A binder for this site on a bacterial nucleotidyltransferase family protein had to handle two kinds of chemistry side by side. The target presented a greasy patch of methionine and phenylalanine on a helix, bordered by glutamates and aspartates that are costly to strip of water. All the structures and outcomes here came from model predictions, so experiments might show different effects on binding.

Target sequence: MTPINLGIPAEKIADFCRRWKIERLAIFGSAAKGELRPASDIDLLVTFSQDADWTMFDHFTMEEELSGLFGRDVDLISLRAVEENPNPISRREILNSARQIYAA

Starting minibinder, 80 residues: SELEREKERLSKKYMRKLRRFIAYVKEENRAYGLSRAELIGFLEAFLAFVAESLGETFTDEDLEELFERMREEFEREVLN

In silico complex, binder last:
């Protein structure tokens, strides 16, 4: 797996993930494929630890913090939501393109 | 102006967040049969989140205008 250089210090990503009880964080979609356009959102795939109990508002807060780190809007999607997606093409594309940027 | 363009960008961004929130509230309502007071409570919590998020960029007048748009969409999608 080739590391993705996003211009963000890895420790800032690690600090974010520790605060939000994230076990794994991955980038997928156009940014993971090196096809990110200047106005495109960054797509992130997240797995939370078992003891995380975040609300929808916590989710929005995480996206805002990540947007600050990445300098553009972020769409944060849980692995569970991807696996429950009934569209097998979308599910396969997300999982095949995902590139891990943090693991606890 | 650049400030007006940034406000429009943020307004569109938070309207998208509202639509995701509405989808969530609809699922909660379908699952649990929420009262009108509970549904309004969800809206008020979302508006408080928006106020906290945008309060340094938006004037109070701009924020109330955005809230009116958000109330209208929530009422149409959830309370009808």
């Amino acid at each position: 797996m080739t590391p993705i250089n996003l211009g963000i210090p890895a420790e800032k990503i690690a600090d974010f993930c520790r605060r939000w009880k994230i076990e794994r964080l991955a980038i997928f979609g156009s940014a993971a494929k090196g096809e990110l356009r200047p106005a495109s959102d960054i797509d992130l795939l997240v797995t939370f630890s078992q003891d995380a109990d975040w609300t929808m508002f916590d989710h929005f807060t995480m996206e805002e913090e990540l947007s600050g780190l990445f300098g553009r809007d972020v769409d944060l999607i849980s692995l569970r939501a991807v696996e429950e997606n009934p569209n097998p093409i979308s599910r396969r594309e997300i999982l095949n393109s995902a590139r891990q940027i943090y693991a606890a | 102006s650049e400030l007006e363009r940034e406000k429009e960008r943020l307004s569109k961004k938070y309207m998208r967040k509202l639509r995701r929130f509405i989808a969530y509230v609809k699922e909660e309502n379908r699952a649990y049969g929420l009262s009108r007071a509970e549904l309004i409570g969800f809206l008020e919590a979302f508006l408080a989140f928006v106020a906290e998020s945008l309060g340094e960029t938006f004037t109070d007048e701009d924020l109330e205008e955005l809230f009116e748009r958000m109330r209208e969409e929530f009422e149409r999608e959830v309370l009808n």

In the starting model, the binder's second helix laid Ala45 against target Phe57, and Phe46 and Phe49 against both Phe57 and Phe60. From the first helix, Phe21 touched those same rings and target Met56, which also met binder Tyr24. The other contacts of the first helix were mostly polar: Arg9, Lys13, Tyr14, Lys17 and Arg20 faced the target's Glu63, Glu64 and Asp73. Each variant was compared with the parent sequence, meaning the best design at that point.

K17I was predicted to impair binding and was not kept. Binder Lys17 had rested on target Phe60 while forming salt bridges with Glu63 and Glu64. With isoleucine, the binder could not be placed reliably, so there were no new contacts to interpret. Possibly the short, branched side chain gave up the charge pairing without offering enough packing in return.

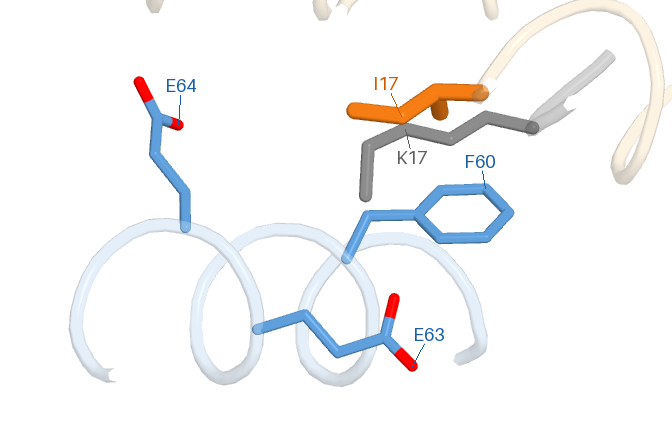
K17I is shown with the old side chain in gray, the new one in orange, and target Phe60, Glu63 and Glu64 in blue. Only one of the repeated predictions is pictured each time, with dashes for its possible hydrogen bonds; the text follows the consensus of the predictions, so the two can differ.

K17F was predicted to improve binding and became part of the parent sequence. The salt bridges at this position were gone, but the ring lay against target Met56, Phe57 and Phe60. Its neighbours adjusted too: binder Lys13 and Tyr14 picked up Phe60, while Phe21 lost it and Ala45 lost Phe57. Since isoleucine had not helped, the gain probably reflected the reach and flat face of the ring more than hydrophobicity alone.

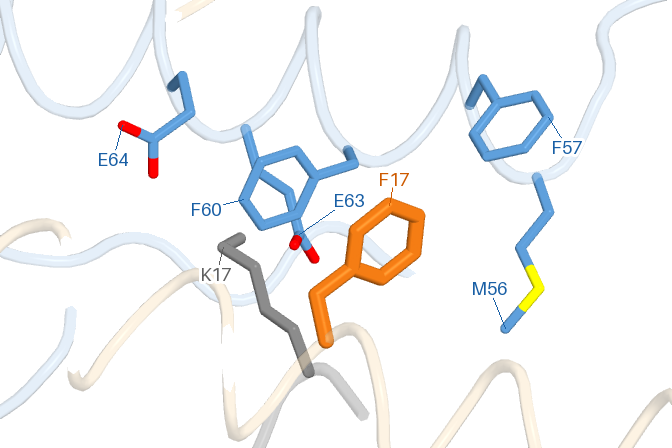
K17F is shown with target Met56, Phe57, Phe60, Glu63 and Glu64.

F21Y, one turn along the first helix, was expected to help and was carried forward with K17F. In the parent sequence, Phe21 leaned only on target Phe57, whereas tyrosine reached Phe60 as well. Binder Arg16 gained a salt bridge to Asp73, Arg20 settled against Phe60, and Ala45 returned to Phe57, although Lys13 and Tyr14 left Phe60 and Phe17 left Met56. No hydrogen bond from the new hydroxyl to the target appeared, so the benefit may have come from a small change in how the binder sat.

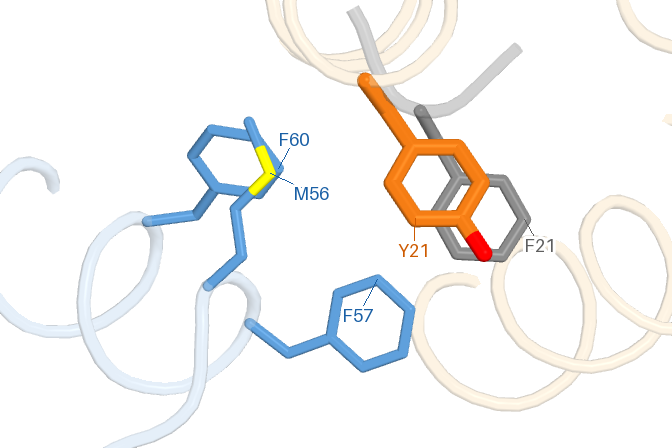
F21Y appears beside target Met56, Phe57 and Phe60.

The charge reversal R20E was predicted to be damaging, and arginine stayed. Both side chains lay against target Phe60, but glutamate replaced the salt bridge to Glu63 with a close approach between negative charges. Binder Arg16 also lost its pairing with Asp73. Repulsion at the acidic edge of the patch was a likely contributor.

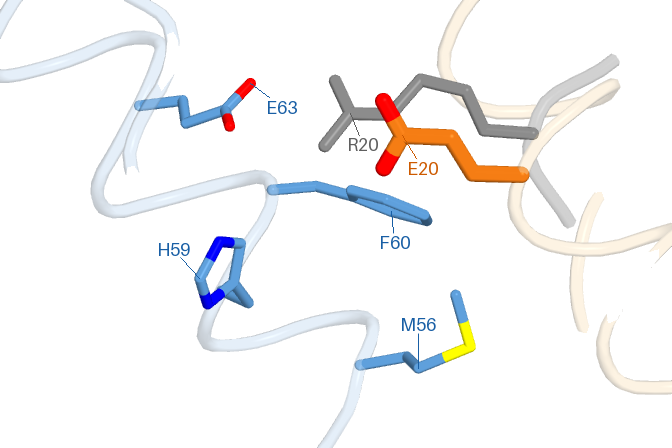
R20E is drawn among target Met56, His59, Phe60 and Glu63.

R16H was predicted to be tolerated, with no real change, and the parent sequence was retained. Arg16 had paired with Asp73 in a target loop, while histidine made no lasting contact with the target. That salt bridge therefore seemed to be worth little, as is often true of ion pairs exposed to water.

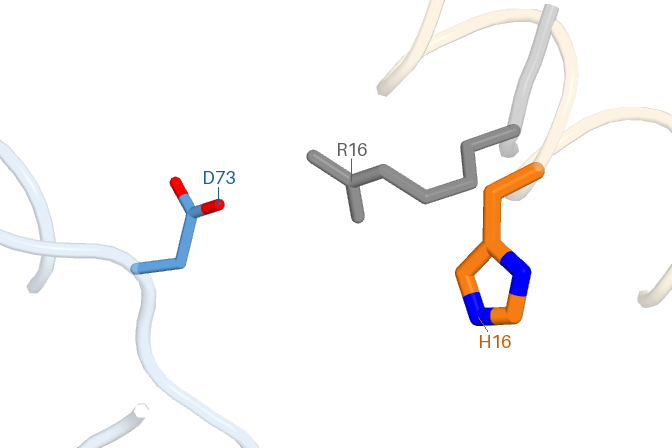
R16H is shown with target Asp73.

In the second helix, A45P was expected to make little difference and was not adopted. Proline touched target Phe57 just as alanine had. Elsewhere, binder Phe17 gained contact with Glu64 and Tyr21 lost Phe60. Proline often disrupts helices because it lacks a backbone amide hydrogen, but this position appeared to accommodate either compact side chain.

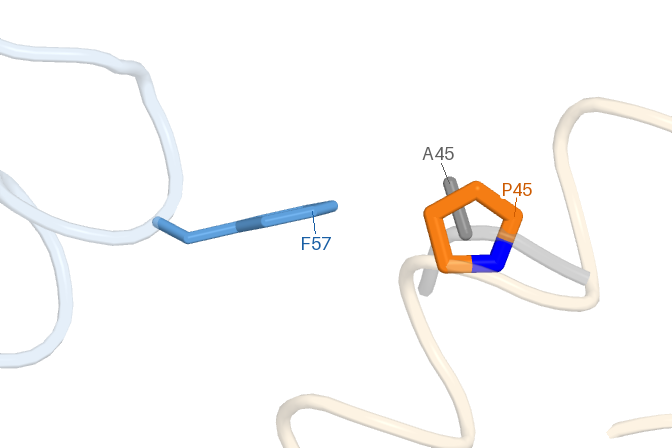
A45P appears next to target Phe57.

F17W was expected to hurt, so phenylalanine remained. Tryptophan still met target Phe60, but its larger ring system found no additional partner, and binder Tyr21 came away from Phe60. The indole may have been too bulky to sit well here. The change at Tyr21 was a weak explanation by itself, because it had also occurred in the neutral A45P variant.

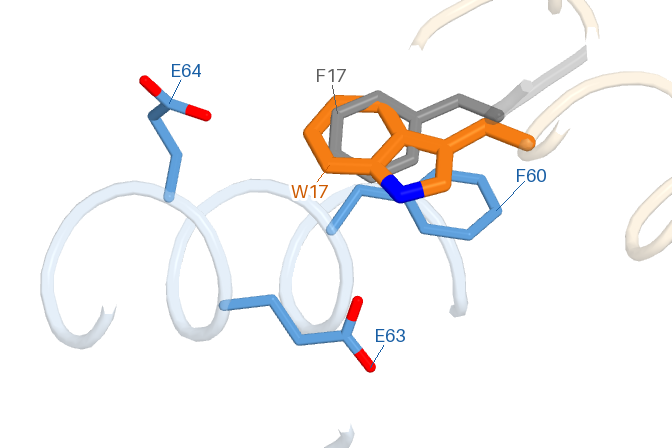
F17W is drawn with target Phe60, Glu63 and Glu64.

Y21M was predicted to impair binding severely and was dropped. Tyrosine had spanned target Phe57 and Phe60, whereas methionine touched only Met56. A new contact between binder Phe17 and Glu64 did not make up the difference. Both phenylalanine and tyrosine at position 21 had engaged Phe57, which suggested that a rigid ring there supplied packing that a flexible chain could not.

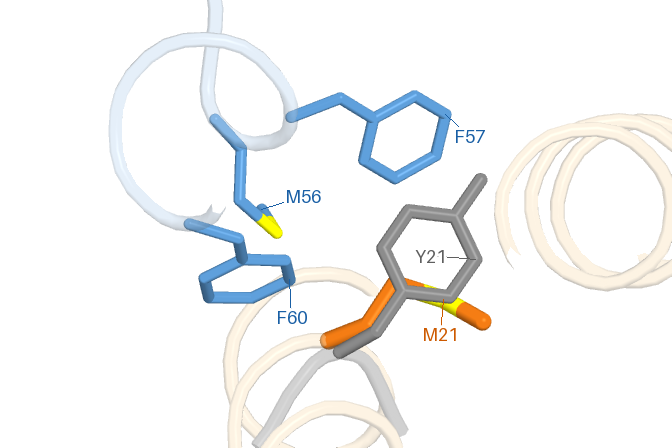
Y21M is shown alongside target Met56, Phe57 and Phe60.

For F17Y, predicted binding was essentially unchanged, and the parent sequence kept Phe17. Tyrosine preserved the contact with target Phe60 and added both packing and a hydrogen bond to Glu64, while binder Tyr21 lost Phe60. A hydroxyl and a carboxylate must each shed water to pair up, which may explain why the extra bond brought no net gain.

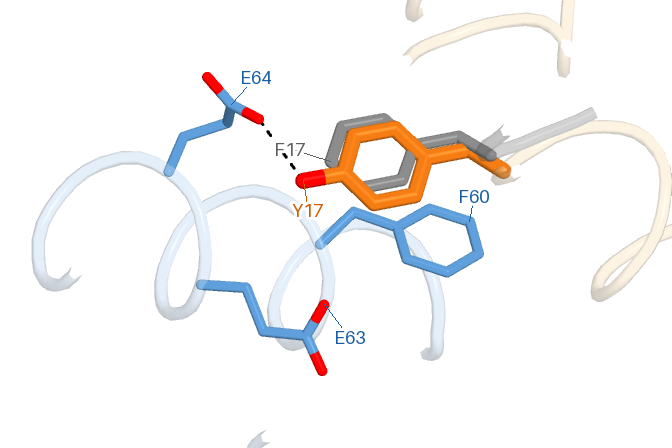
F17Y appears with target Phe60, Glu63 and Glu64.

F17L was predicted to be damaging and was set aside. Leucine touched target Phe60, as phenylalanine had, and binder Tyr21 again lost that residue, so the contacts alone did not explain the result. Taken together, the mutations at position 17 pointed to shape: a six-membered aromatic ring seemed to fit better than either a branched aliphatic group or an indole.

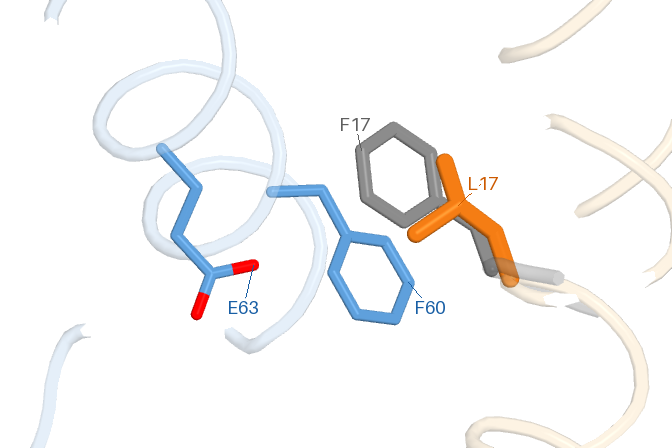
F17L is shown near target Phe60 and Glu63.

R20P was expected to hurt, leaving the parent sequence as it was. Proline kept a contact with target Phe60 but could not replace the salt bridge to Glu63. Binder Arg9 gained a pairing with Asp73, and Tyr21 slipped off Phe60. Both replacements of Arg20 had thus removed the Glu63 pairing and fared worse, suggesting that it mattered, though proline may also have strained the first helix.

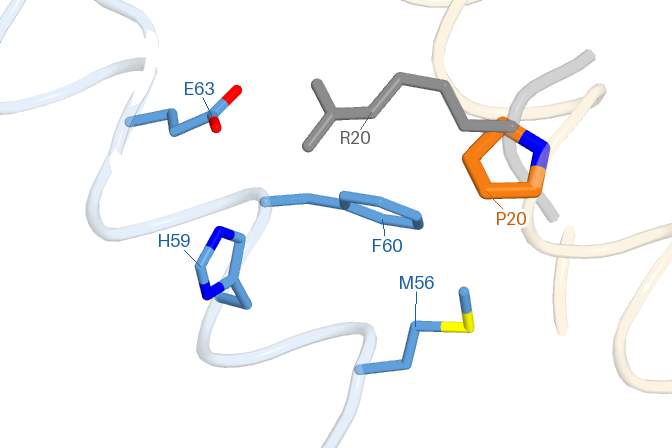
R20P is drawn with target Met56, His59, Phe60 and Glu63.

F49T, on the second helix, was predicted to be highly damaging and was rejected. Binder Phe49 had covered target Phe57 and Phe60, and with threonine no dependable bound arrangement emerged. A small, polar side chain presumably left too much of that hydrophobic surface uncovered.

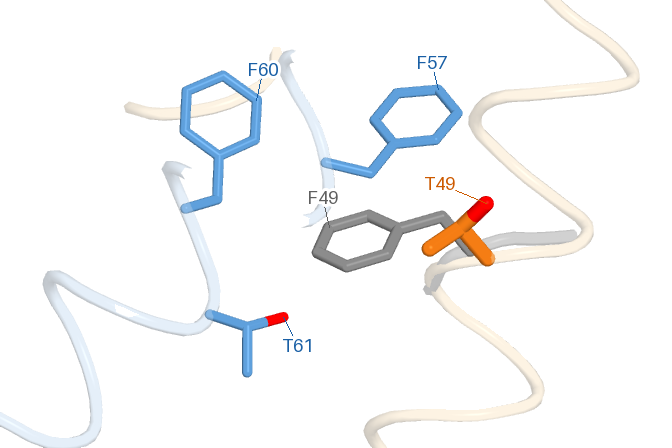
F49T is overlaid on the parent sequence's pose, with target Phe57, Phe60 and Thr61.

K13R was predicted to be advantageous, and it joined K17F and F21Y in the parent sequence. By this stage Lys13 only grazed target Glu64, Ser67 and Asp73. Arginine formed salt bridges with Glu63, Glu64 and Asp75, rested against Asp73 and made a hydrogen bond to the backbone of Val74. Binder Arg9 also gained a salt bridge to Asp73, while Tyr21 lost Phe60. Because the charge was unchanged, the gain probably came from arginine's longer reach and its guanidinium group, which can engage several acceptors at once.

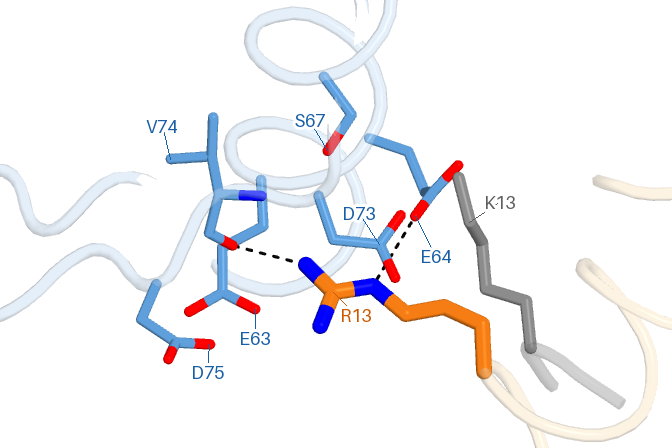
K13R is shown among target Glu63, Glu64, Ser67, Asp73, Val74 and Asp75.

F17L, now made alongside Arg13, was predicted to impair binding greatly and was not retained. Phe17 in this parent sequence touched both Phe60 and Glu64 of the target, but leucine reached only Phe60. Binder Arg9 also lost its salt bridges to Glu64 and Asp73, and Arg13 lost Glu63. The penalty was larger than for the same mutation earlier, perhaps because the ring now helped hold the neighbouring charge network in place.

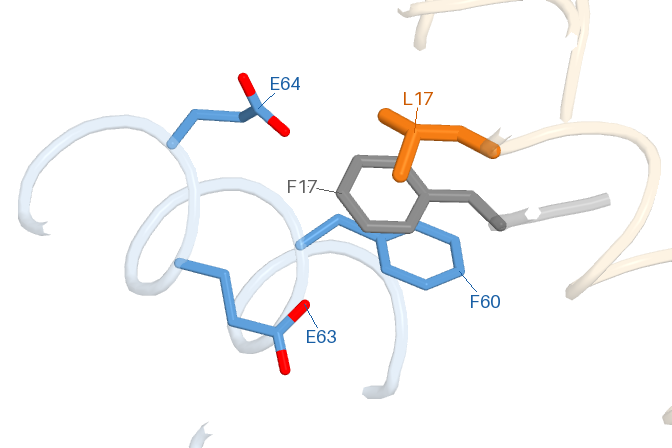
F17L is drawn beside target Phe60, Glu63 and Glu64.

R13Y was expected to hurt badly, so Arg13 stayed. Tyrosine preserved the hydrogen bond to the backbone of target Val74 and the contact with Asp73, and it also touched Ser67. However, the salt bridges to Glu63, Glu64 and Asp75 vanished, and binder Arg9 traded its pairing with Asp73 for a hydrogen bond to Ser67. Reaching the backbone was apparently not enough without a positive charge among those carboxylates.

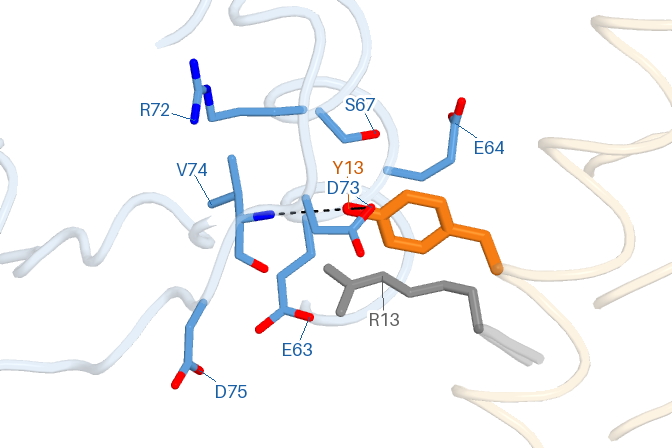
R13Y appears with target Glu63, Glu64, Ser67, Asp73, Val74 and Asp75.

With F49L, binding was predicted to be heavily impaired, and Phe49 was kept. In place of the ring's packing against target Phe57 and Phe60, there was again no trustworthy model of the complex. Leucine is hydrophobic and well suited to helices, so its failure alongside threonine suggested that this position depended on the size or aromatic face of phenylalanine.

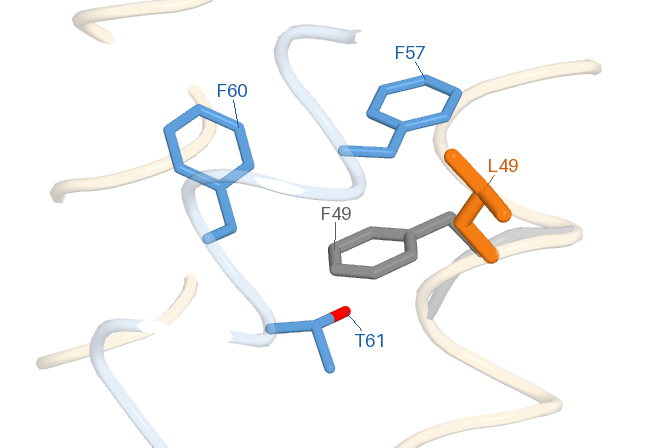
F49L is superimposed on the parent sequence's pose, with target Phe57, Phe60 and Thr61.

The best design overall carried K13R, K17F and F21Y. It was predicted to bind far better than the starting minibinder, and its interface was modelled with confidence.

Final sequence: SELEREKERLSKRYMRFLRRYIAYVKEENRAYGLSRAELIGFLEAFLAFVAESLGETFTDEDLEELFERMREEFEREVLN

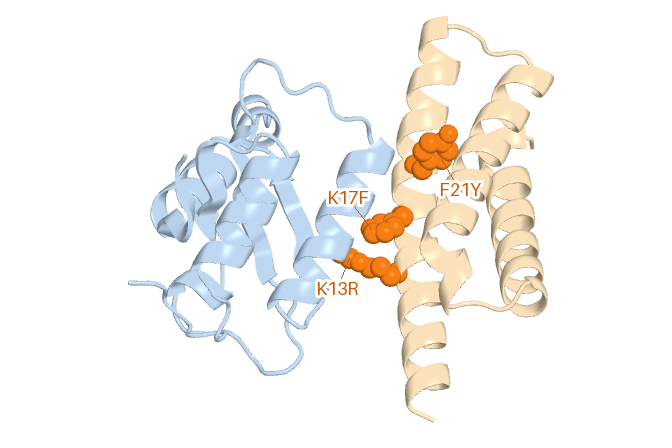
The whole final complex is shown with the target in pale blue, the binder in pale orange, and the side chains from K13R, K17F and F21Y as orange spheres.

Overall, the predictions favored aromatic rings over the target's Phe57 and Phe60. On the binder, that meant phenylalanine at 49, phenylalanine or tyrosine at 17, and tyrosine ahead of phenylalanine at 21. Binder Phe46 and Tyr24 completed the cover of the hydrophobic patch, though neither was varied. For the acidic border, the predictions favored arginine at 13, reaching target Glu63, Glu64, Asp75 and the Val74 backbone, and arginine at 20, pairing with Glu63. Binder positions 16 and 45 each tolerated the one mutation tried. The choices predicted to be worth avoiding were non-aromatic side chains at 17, 21 or 49, a ring as large as tryptophan at 17, and loss of the positive charge at 13 or 20.